# Side-chain changes in a minibinder against endoribonuclease YbeY

The target is endoribonuclease YbeY from Planctomycetota.

Target sequence: MTADSKWTIEFEVQADLLPADIQKLHAAAEIAMRQYRERPATITISIVDDAEMKKIHKQFLKKSSTTDVLSFDLSDTFQRKRVFALAVNAEMAVRQARQRGHSAEAELALYITHGLLHHLGFDDDTPEHARRMHRAEDTILQKAGFGRVYFDSDL

Starting binder sequence: MAELLEFDFDELKGLSREELIEYLEKLKAFVKEEALKFVGRLYAAKIERFINYIKENLGDEPSEEELEAARKLAQKYAEEIFKIVANQ

The predicted pose of the binder on its target:
Amino acid sequence: MTADSKWTIEFEVQADLLPADIQKLHAAAEIAMRQYRERPATITISIVDDAEMKKIHKQFLKKSSTTDVLSFDLSDTFQRKRVFALAVNAEMAVRQARQRGHSAEAELALYITHGLLHHLGFDDDTPEHARRMHRAEDTILQKAGFGRVYFDSDL
Amino acid sequence: MAELLEFDFDELKGLSREELIEYLEKLKAFVKEEALKFVGRLYAAKIERFINYIKENLGDEPSEEELEAARKLAQKYAEEIFKIVANQ
């Protein structure tokens, strides 16, 4: 029993999207939370295709394009435990990984890590903030066994 | 779109604990039915946590301050849900 776990991390995967190593993706999310958050949290990570992501994007933000990750802070004011949800686009991960020269699983792990870090005090609104965020992402992904996803110039 | 939640947040005014729970149950069903499955599920779970909080933390005769705070939070949830459903 994991009675002492600070974080509950659940995955929801659309059928046949990705033969993903869920344990490895879970490890990346847990490493991110361990490094940057001390308080309990529940995290739901939904792995979806382009079509589903486009629908979520439109309903939540009124945007008609697809995207790589959307993150949601669903935390309640009446309790301390935080509640986060992510939607991550598996089809975009395949396309972007092909262009970038790493695995689709590493790209998907990057989307998860990126979405979580926005809730953990990171931002990419300036070049310096982006470099800090990229370094954190790269560290987390290497620890989780996905290898390196950024070039030195991005760090 | 269900007419129950079209707009009138004055429906929350003066609700007892049990009436507020009943309203939140209807709001939960509304978002689950009217929103995209992903969003509807997330917000239904959020409402369910609030219902459970009310049941576990407001006594049978809550103070008017406690009850008014709960009504205001319910109003905030309803506003968010209506906005999300309208974006479809």

All structures and all shifts in binding described here are computational predictions, and none has been checked by experiment.

## 1. A35S

A35S increases predicted affinity over the starting design. In the loop before binder helix 3, Ala35 only grazes target Gln59, and Ser35 is similarly marginal against target Lys55. Binder Phe38 gains packing on target Leu86, while other contacts disappear, including the hydrogen bond from binder Tyr77 to target Asp76. A hydroxyl may suit an exposed loop, but the contacts do not explain the gain. This candidate becomes the parent.

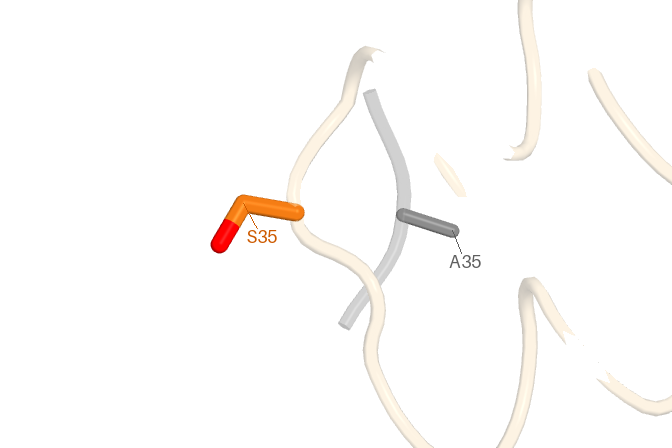
A35S, with the old binder laid onto the new pose, the old side chain gray and the new one orange; target residues, blue in close-ups, are too distant to be drawn here. The close-ups each come from a single predicted structure, whose polar contacts are dashed; a bond that most other predictions lack is treated as absent in the text.

## 2. L36N

Predicted affinity increases with L36N. In the parent, this loop leucine merely brushes target Lys55 and Gln59. Asn36 forms a hydrogen bond with target Glu52 and a backbone hydrogen bond with Gln59, and binder Ser35 now bonds to Gln59 too. A small amide probably suits this polar face of the target helix better than a poorly packed hydrocarbon. The change is carried forward, so the parent is now A35S+L36N.

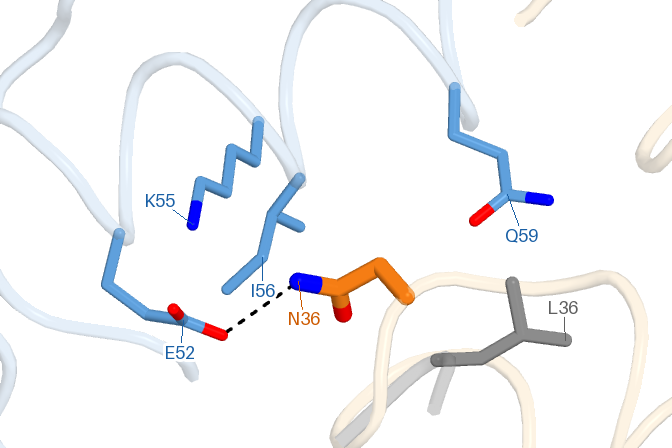
L36N beside target Glu52, Lys55, Ile56 and Gln59.

## 3. N36Q

N36Q leaves predicted affinity about the same. The longer amide preserves the hydrogen bond to target Glu52 and the backbone bond to Gln59, and adds packing on Lys55. Binder Ser35 and Gln88 lose their contacts with Gln59. The position appears to accept either amide length, and the parent keeps Asn36.

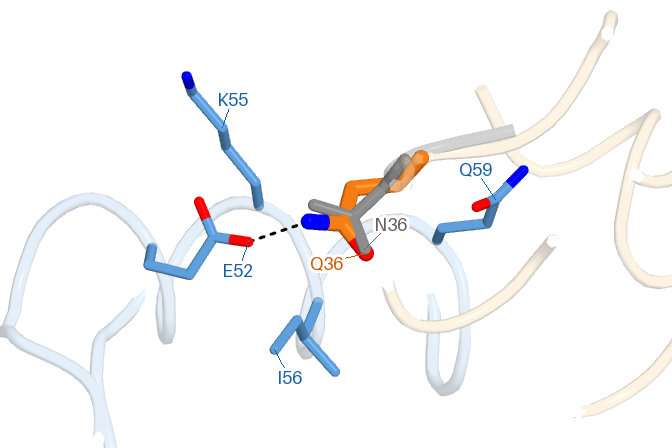
N36Q with target Glu52, Lys55, Ile56 and Gln59.

## 4. N87D

With N87D, predicted affinity is essentially unchanged. Asn87, near the end of binder helix 4, hydrogen-bonds to the backbone of target Gln59 and lies against Gln59 and Lys62. Aspartate, which lacks the amide donor, makes no lasting contact, and the salt bridge from binder Lys46 to target Asp76 also disappears. These interactions seem to contribute little. The change is not kept.

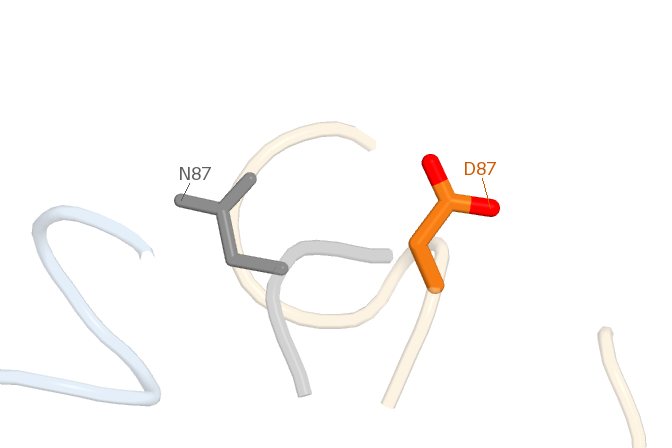
N87D, with the old binder superimposed on the new pose and no target residue near enough to draw.

## 5. R49V

R49V sharply decreases predicted affinity. From binder helix 3, Arg49 hydrogen-bonds to the backbone of target Leu74, forms a salt bridge with Asp76 and packs on Val83. Valine is short and uncharged, and touches only Gln79. Farther away, binder Asn36 loses its bonds to target Glu52 and Gln59. The arginine likely anchors the helix to the target loop containing Leu74 and Asp76, and it stays in the parent.

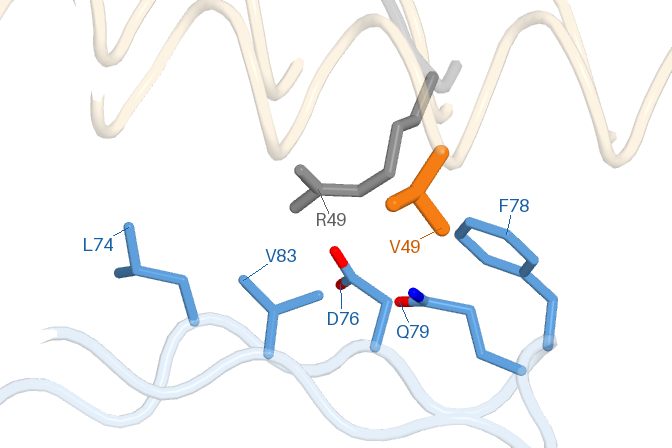
R49V among target Leu74, Asp76, Phe78, Gln79 and Val83.

## 6. R49K

R49K also produces a large decrease in predicted affinity. Lysine retains the positive charge but reproduces neither the salt bridge to target Asp76 nor the bond to the Leu74 backbone, and only skims Phe78, Gln79 and Val83. Charge alone is therefore unlikely to suffice. Arginine's longer reach and flat guanidinium group probably let it engage a carboxylate and a backbone carbonyl together. Arg49 is retained.

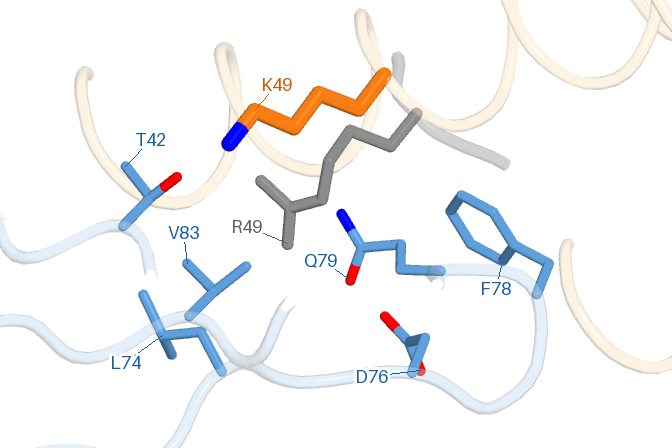
R49K with target Leu74, Asp76, Phe78, Gln79 and Val83 among the residues drawn.

## 7. I84H

Predicted affinity decreases with I84H. Ile84, on binder helix 4, packs on target Gln59 and Phe60 and makes a backbone hydrogen bond to Gln59. Histidine stays against Phe60 and bonds to its backbone, but gives up Gln59. Binder Asn87 also loses its contacts, although N87D suggests that this costs little. A branched aliphatic side chain seems to fit here better than a polar ring, and the parent keeps Ile84.

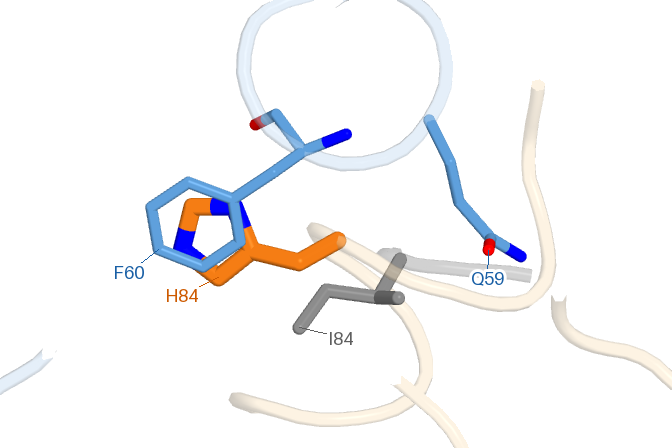
I84H next to target Gln59 and Phe60.

## 8. R49Y

For R49Y, the decrease in predicted affinity is large. Tyrosine packs on target Val83, as arginine does, and also on Gln79, but it lacks the polar links to Leu74 and Asp76. Binder Lys46 loses its hydrogen bonds to the backbone of target Leu74 and Ser75 as well. Aromatic bulk apparently cannot stand in for the guanidinium group, and the candidate is set aside.

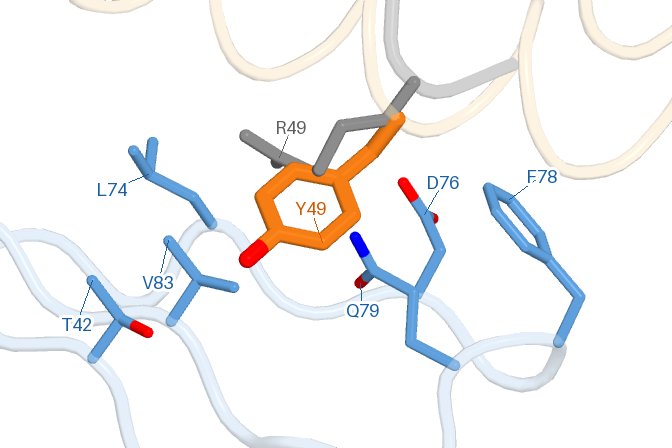
R49Y in the region of target Leu74, Asp76, Phe78, Gln79 and Val83.

## 9. L42V

L42V decreases predicted affinity. Leu42, on binder helix 3, rests on a hydrophobic patch formed by target Phe72, Leu74 and Ala85, whereas the shorter valine reaches only Leu74. One turn along, binder Lys46 trades its polar contacts with target Leu74, Ser75 and Asp76 for packing on Leu74. Valine probably underfills the patch, and it is also less favorable in a helix. Leu42 remains.

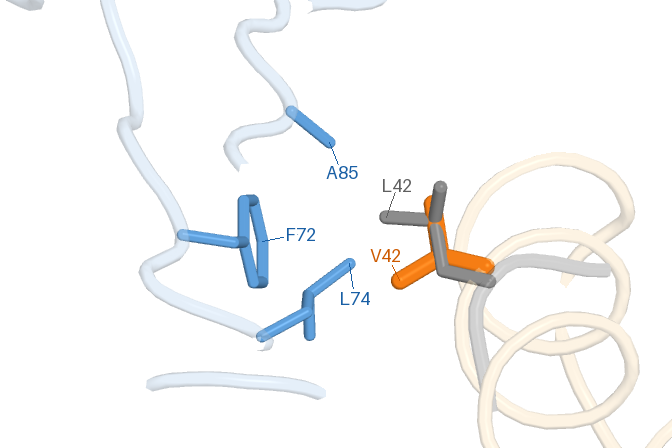
L42V facing target Phe72, Leu74 and Ala85.

## 10. R41E

R41E has little effect on predicted affinity. Arg41, on binder helix 3, forms a salt bridge with Glu12 on a target strand, while glutamate finds no stable partner. Tolerance of a charge reversal suggests that this bridge adds little, perhaps because water competes for it. The hydrogen bond from binder Asn36 to target Glu52 is also lost, so that bond alone may not account for the benefit of L36N. The parent is unchanged.

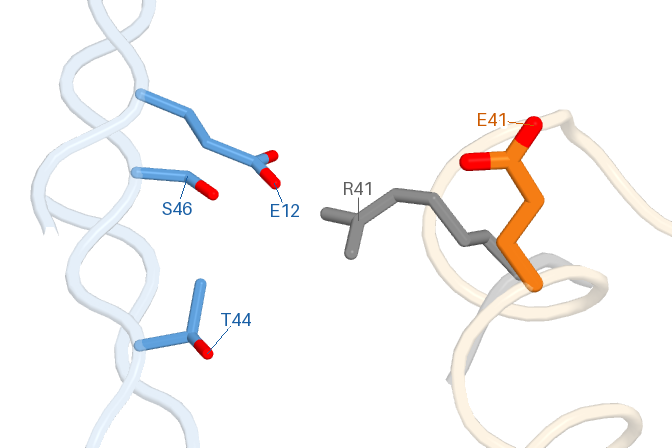
R41E near target Glu12, Thr44 and Ser46.

## 11. R49E

Predicted affinity decreases steeply with R49E. Glutamate keeps the packing on target Val83, but it cannot donate a hydrogen bond to the Leu74 backbone and carries the same charge as Asp76. Repulsion may contribute, although neutral and positive replacements also fare poorly, which points to the loss of arginine's own interactions as the common cause. The change is discarded.

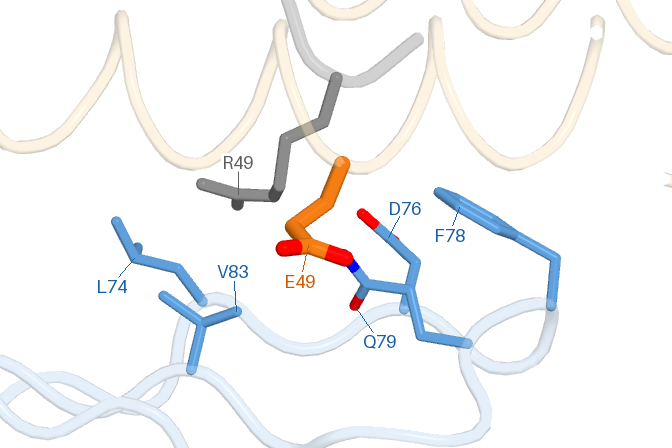
R49E alongside target Leu74, Asp76, Phe78, Gln79 and Val83.

## 12. R41T

Under R41T, predicted affinity holds roughly steady. Threonine removes the salt bridge to target Glu12 and makes no persistent contact of its own, and the rest of the interface is preserved. Together with R41E, this indicates that the bridge is dispensable. The change offers no gain, so Arg41 stays.

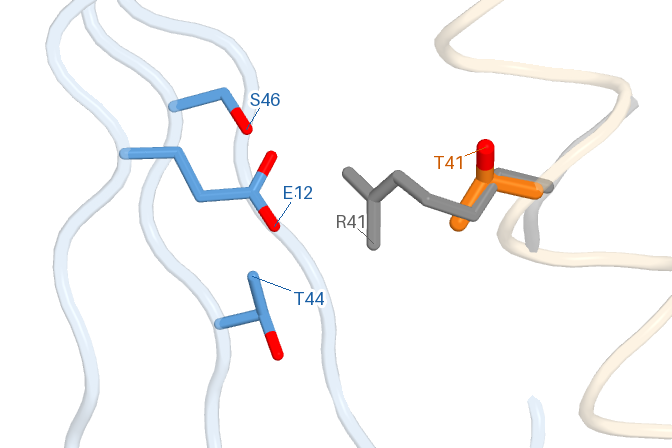
R41T with target Glu12, Thr44 and Ser46.

## 13. Y53S

Y53S causes a large decrease in predicted affinity. Tyr53, on binder helix 3, packs on Phe78 in the target loop. Serine still touches Phe78 and adds Gln79, but offers far less surface than an aromatic ring. Binder Lys46 also loses its polar contacts with target Leu74, Ser75 and Asp76. The ring plausibly helps hold this loop against the binder, and the parent keeps Tyr53.

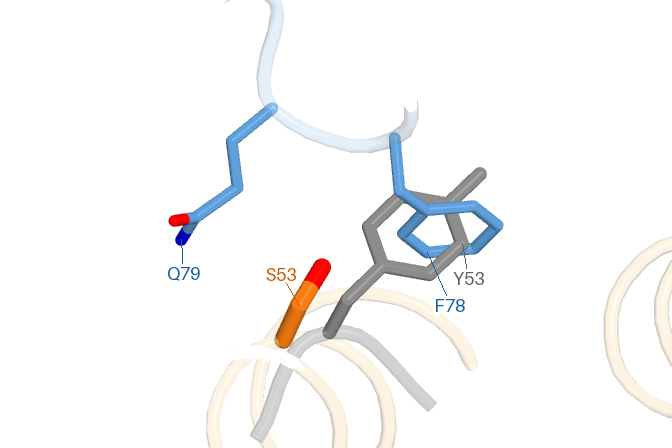
Y53S beside target Phe78 and Gln79.

## 14. F38A

With F38A, predicted affinity decreases substantially. Phe38, near the start of binder helix 3, spans target Ser46, Ile56, Phe72 and Ala87, while alanine contacts only Ile56. The polar contacts of binder Lys46 with the target loop again disappear. A methyl group probably leaves too much of the space between the target's helix and strands unfilled. The change is not adopted.

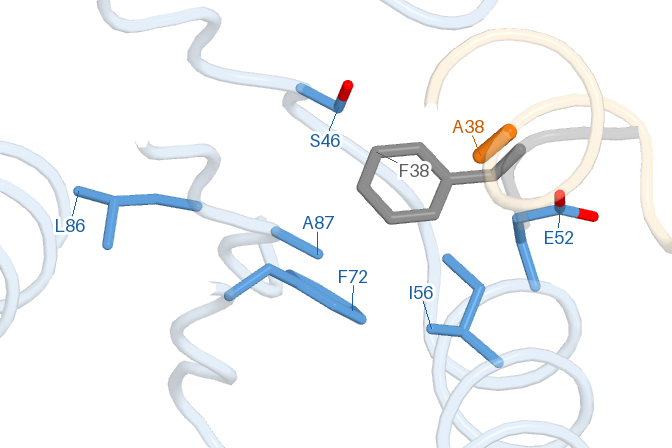
F38A surrounded by target Ser46, Glu52, Ile56, Phe72, Leu86 and Ala87.

## 15. R49N

R49N decreases predicted affinity by a wide margin. Asparagine can donate hydrogen bonds, but it makes none of arginine's contacts with target Leu74, Asp76 or Val83 and only grazes Phe78 and Gln79. Binder Lys46 loses its bonds to the target backbone too. Like the other replacements, it seems unable to supply reach, positive charge and donor geometry at once. Arg49 remains in the parent.

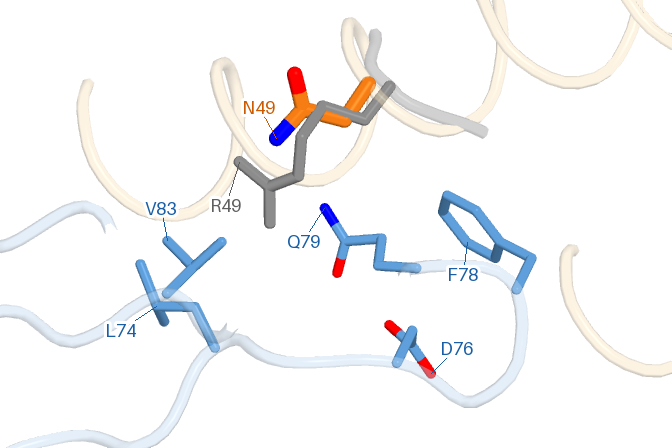
R49N with target Leu74, Asp76, Phe78, Gln79 and Val83.

## 16. S35F

S35F increases predicted affinity. The loop residue exchanges a hydrogen bond to target Gln59 for packing on Phe60. Nearby, binder Glu34 gains a backbone hydrogen bond to target Gln59, and binder Asn36 packs on target Ile56. Binder Phe38 shifts away from target Ile56, Phe72 and Ala87 toward Glu12. The aromatic pairing is a plausible source of the gain, though the rearrangement may share in it. This candidate becomes the parent.

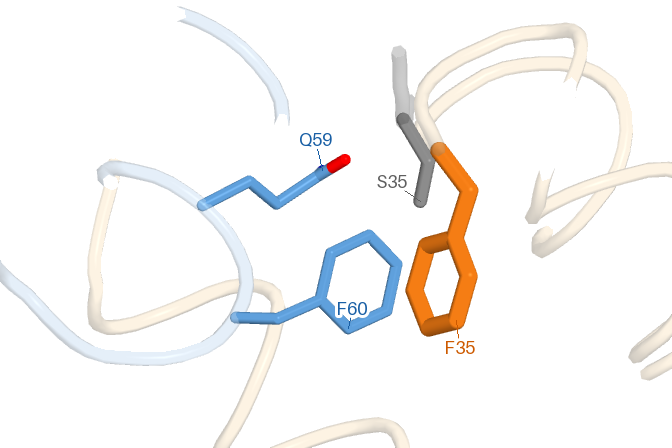
S35F against target Gln59 and Phe60.

## 17. F38V

Predicted affinity stays about level with F38V. In the new parent, Phe38 lies on target Glu12, Gln14, Ser46, Val48 and Glu52. Valine keeps Gln14, Val48 and Glu52, loses Glu12 and Ser46, and adds Ile56. A branched hydrophobic side chain thus seems sufficient in this arrangement. F38A was made in a parent carrying Ser35, so the contrast may reflect the background as well as side-chain size. Phe38 is retained.

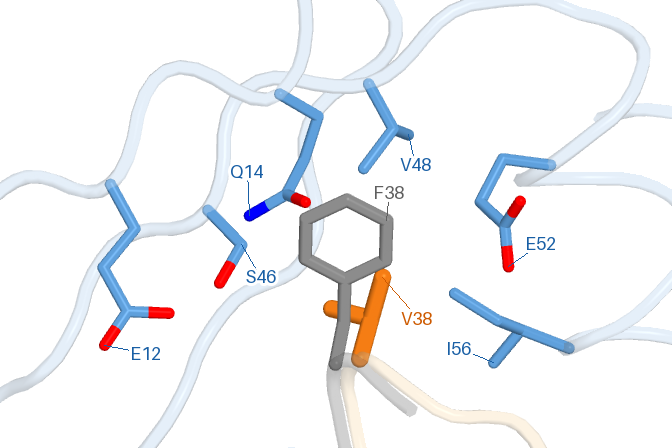
F38V among target Glu12, Gln14, Ser46, Val48, Glu52 and Ile56.

## 18. E34N

E34N makes no appreciable difference to predicted affinity. Glu34, at the end of binder helix 2, bonds to target Gln59 through its backbone, and asparagine does the same, which probably explains the tolerance. Binder Leu42 loses its packing on target Leu74 without evident cost. The parent keeps Glu34.

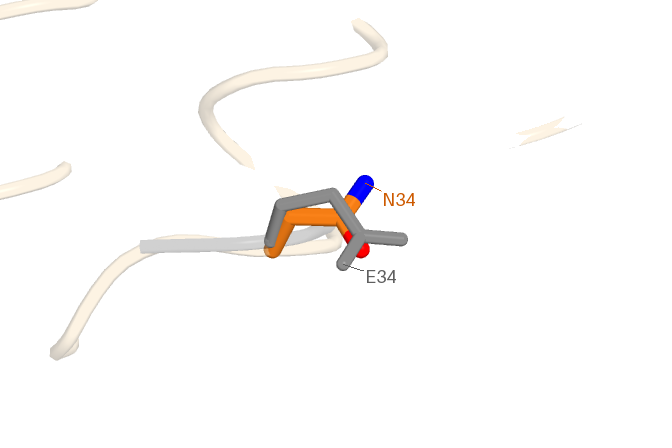
E34N, with no target residue close enough to be shown.

## Final design and target preferences

The best design is candidate 16, which differs from the start by A35F+L36N. Its predicted affinity is much higher than that of the starting design, and its interface is modelled with confidence.

Final binder sequence: MAELLEFDFDELKGLSREELIEYLEKLKAFVKEEFNKFVGRLYAAKIERFINYIKENLGDEPSEEELEAARKLAQKYAEEIFKIVANQ

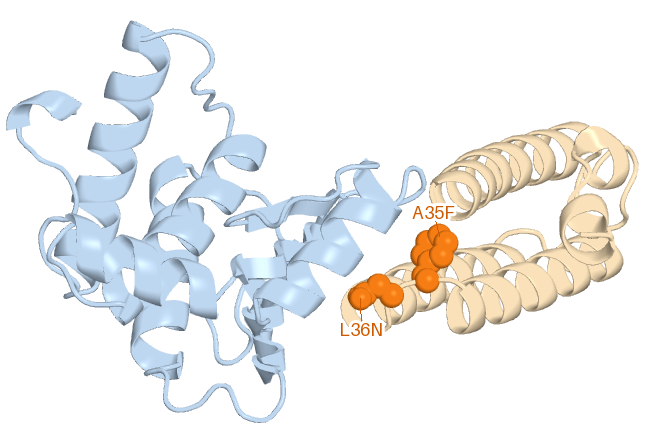
The final complex, with the target pale blue, the binder pale orange and the side chains that differ from the start as orange spheres.

At the target loop from Leu74 to Gln79, the predictions favor arginine at binder position 49, engaging Asp76 and the Leu74 backbone, and a large side chain such as tyrosine at 53 against Phe78. Binder Phe50 and Leu73 also pack on Phe78 but were not varied. Over the target strands, position 42 favors the reach of leucine, and position 38 a hydrophobic side chain, with valine matching phenylalanine when Phe35 is present.

Along the target helix from Glu52 to Phe60, the predictions favor phenylalanine at binder position 35, an amide of either length at 36 and isoleucine at 84. Positions 34, 41 and 87 tolerate the changes tried, even where a salt bridge or hydrogen bond is lost. The changes predicted to weaken binding, and so to be avoided, are replacing Arg49 (even with lysine), shortening Leu42, reducing Phe38 to alanine or Tyr53 to serine, and placing histidine at 84.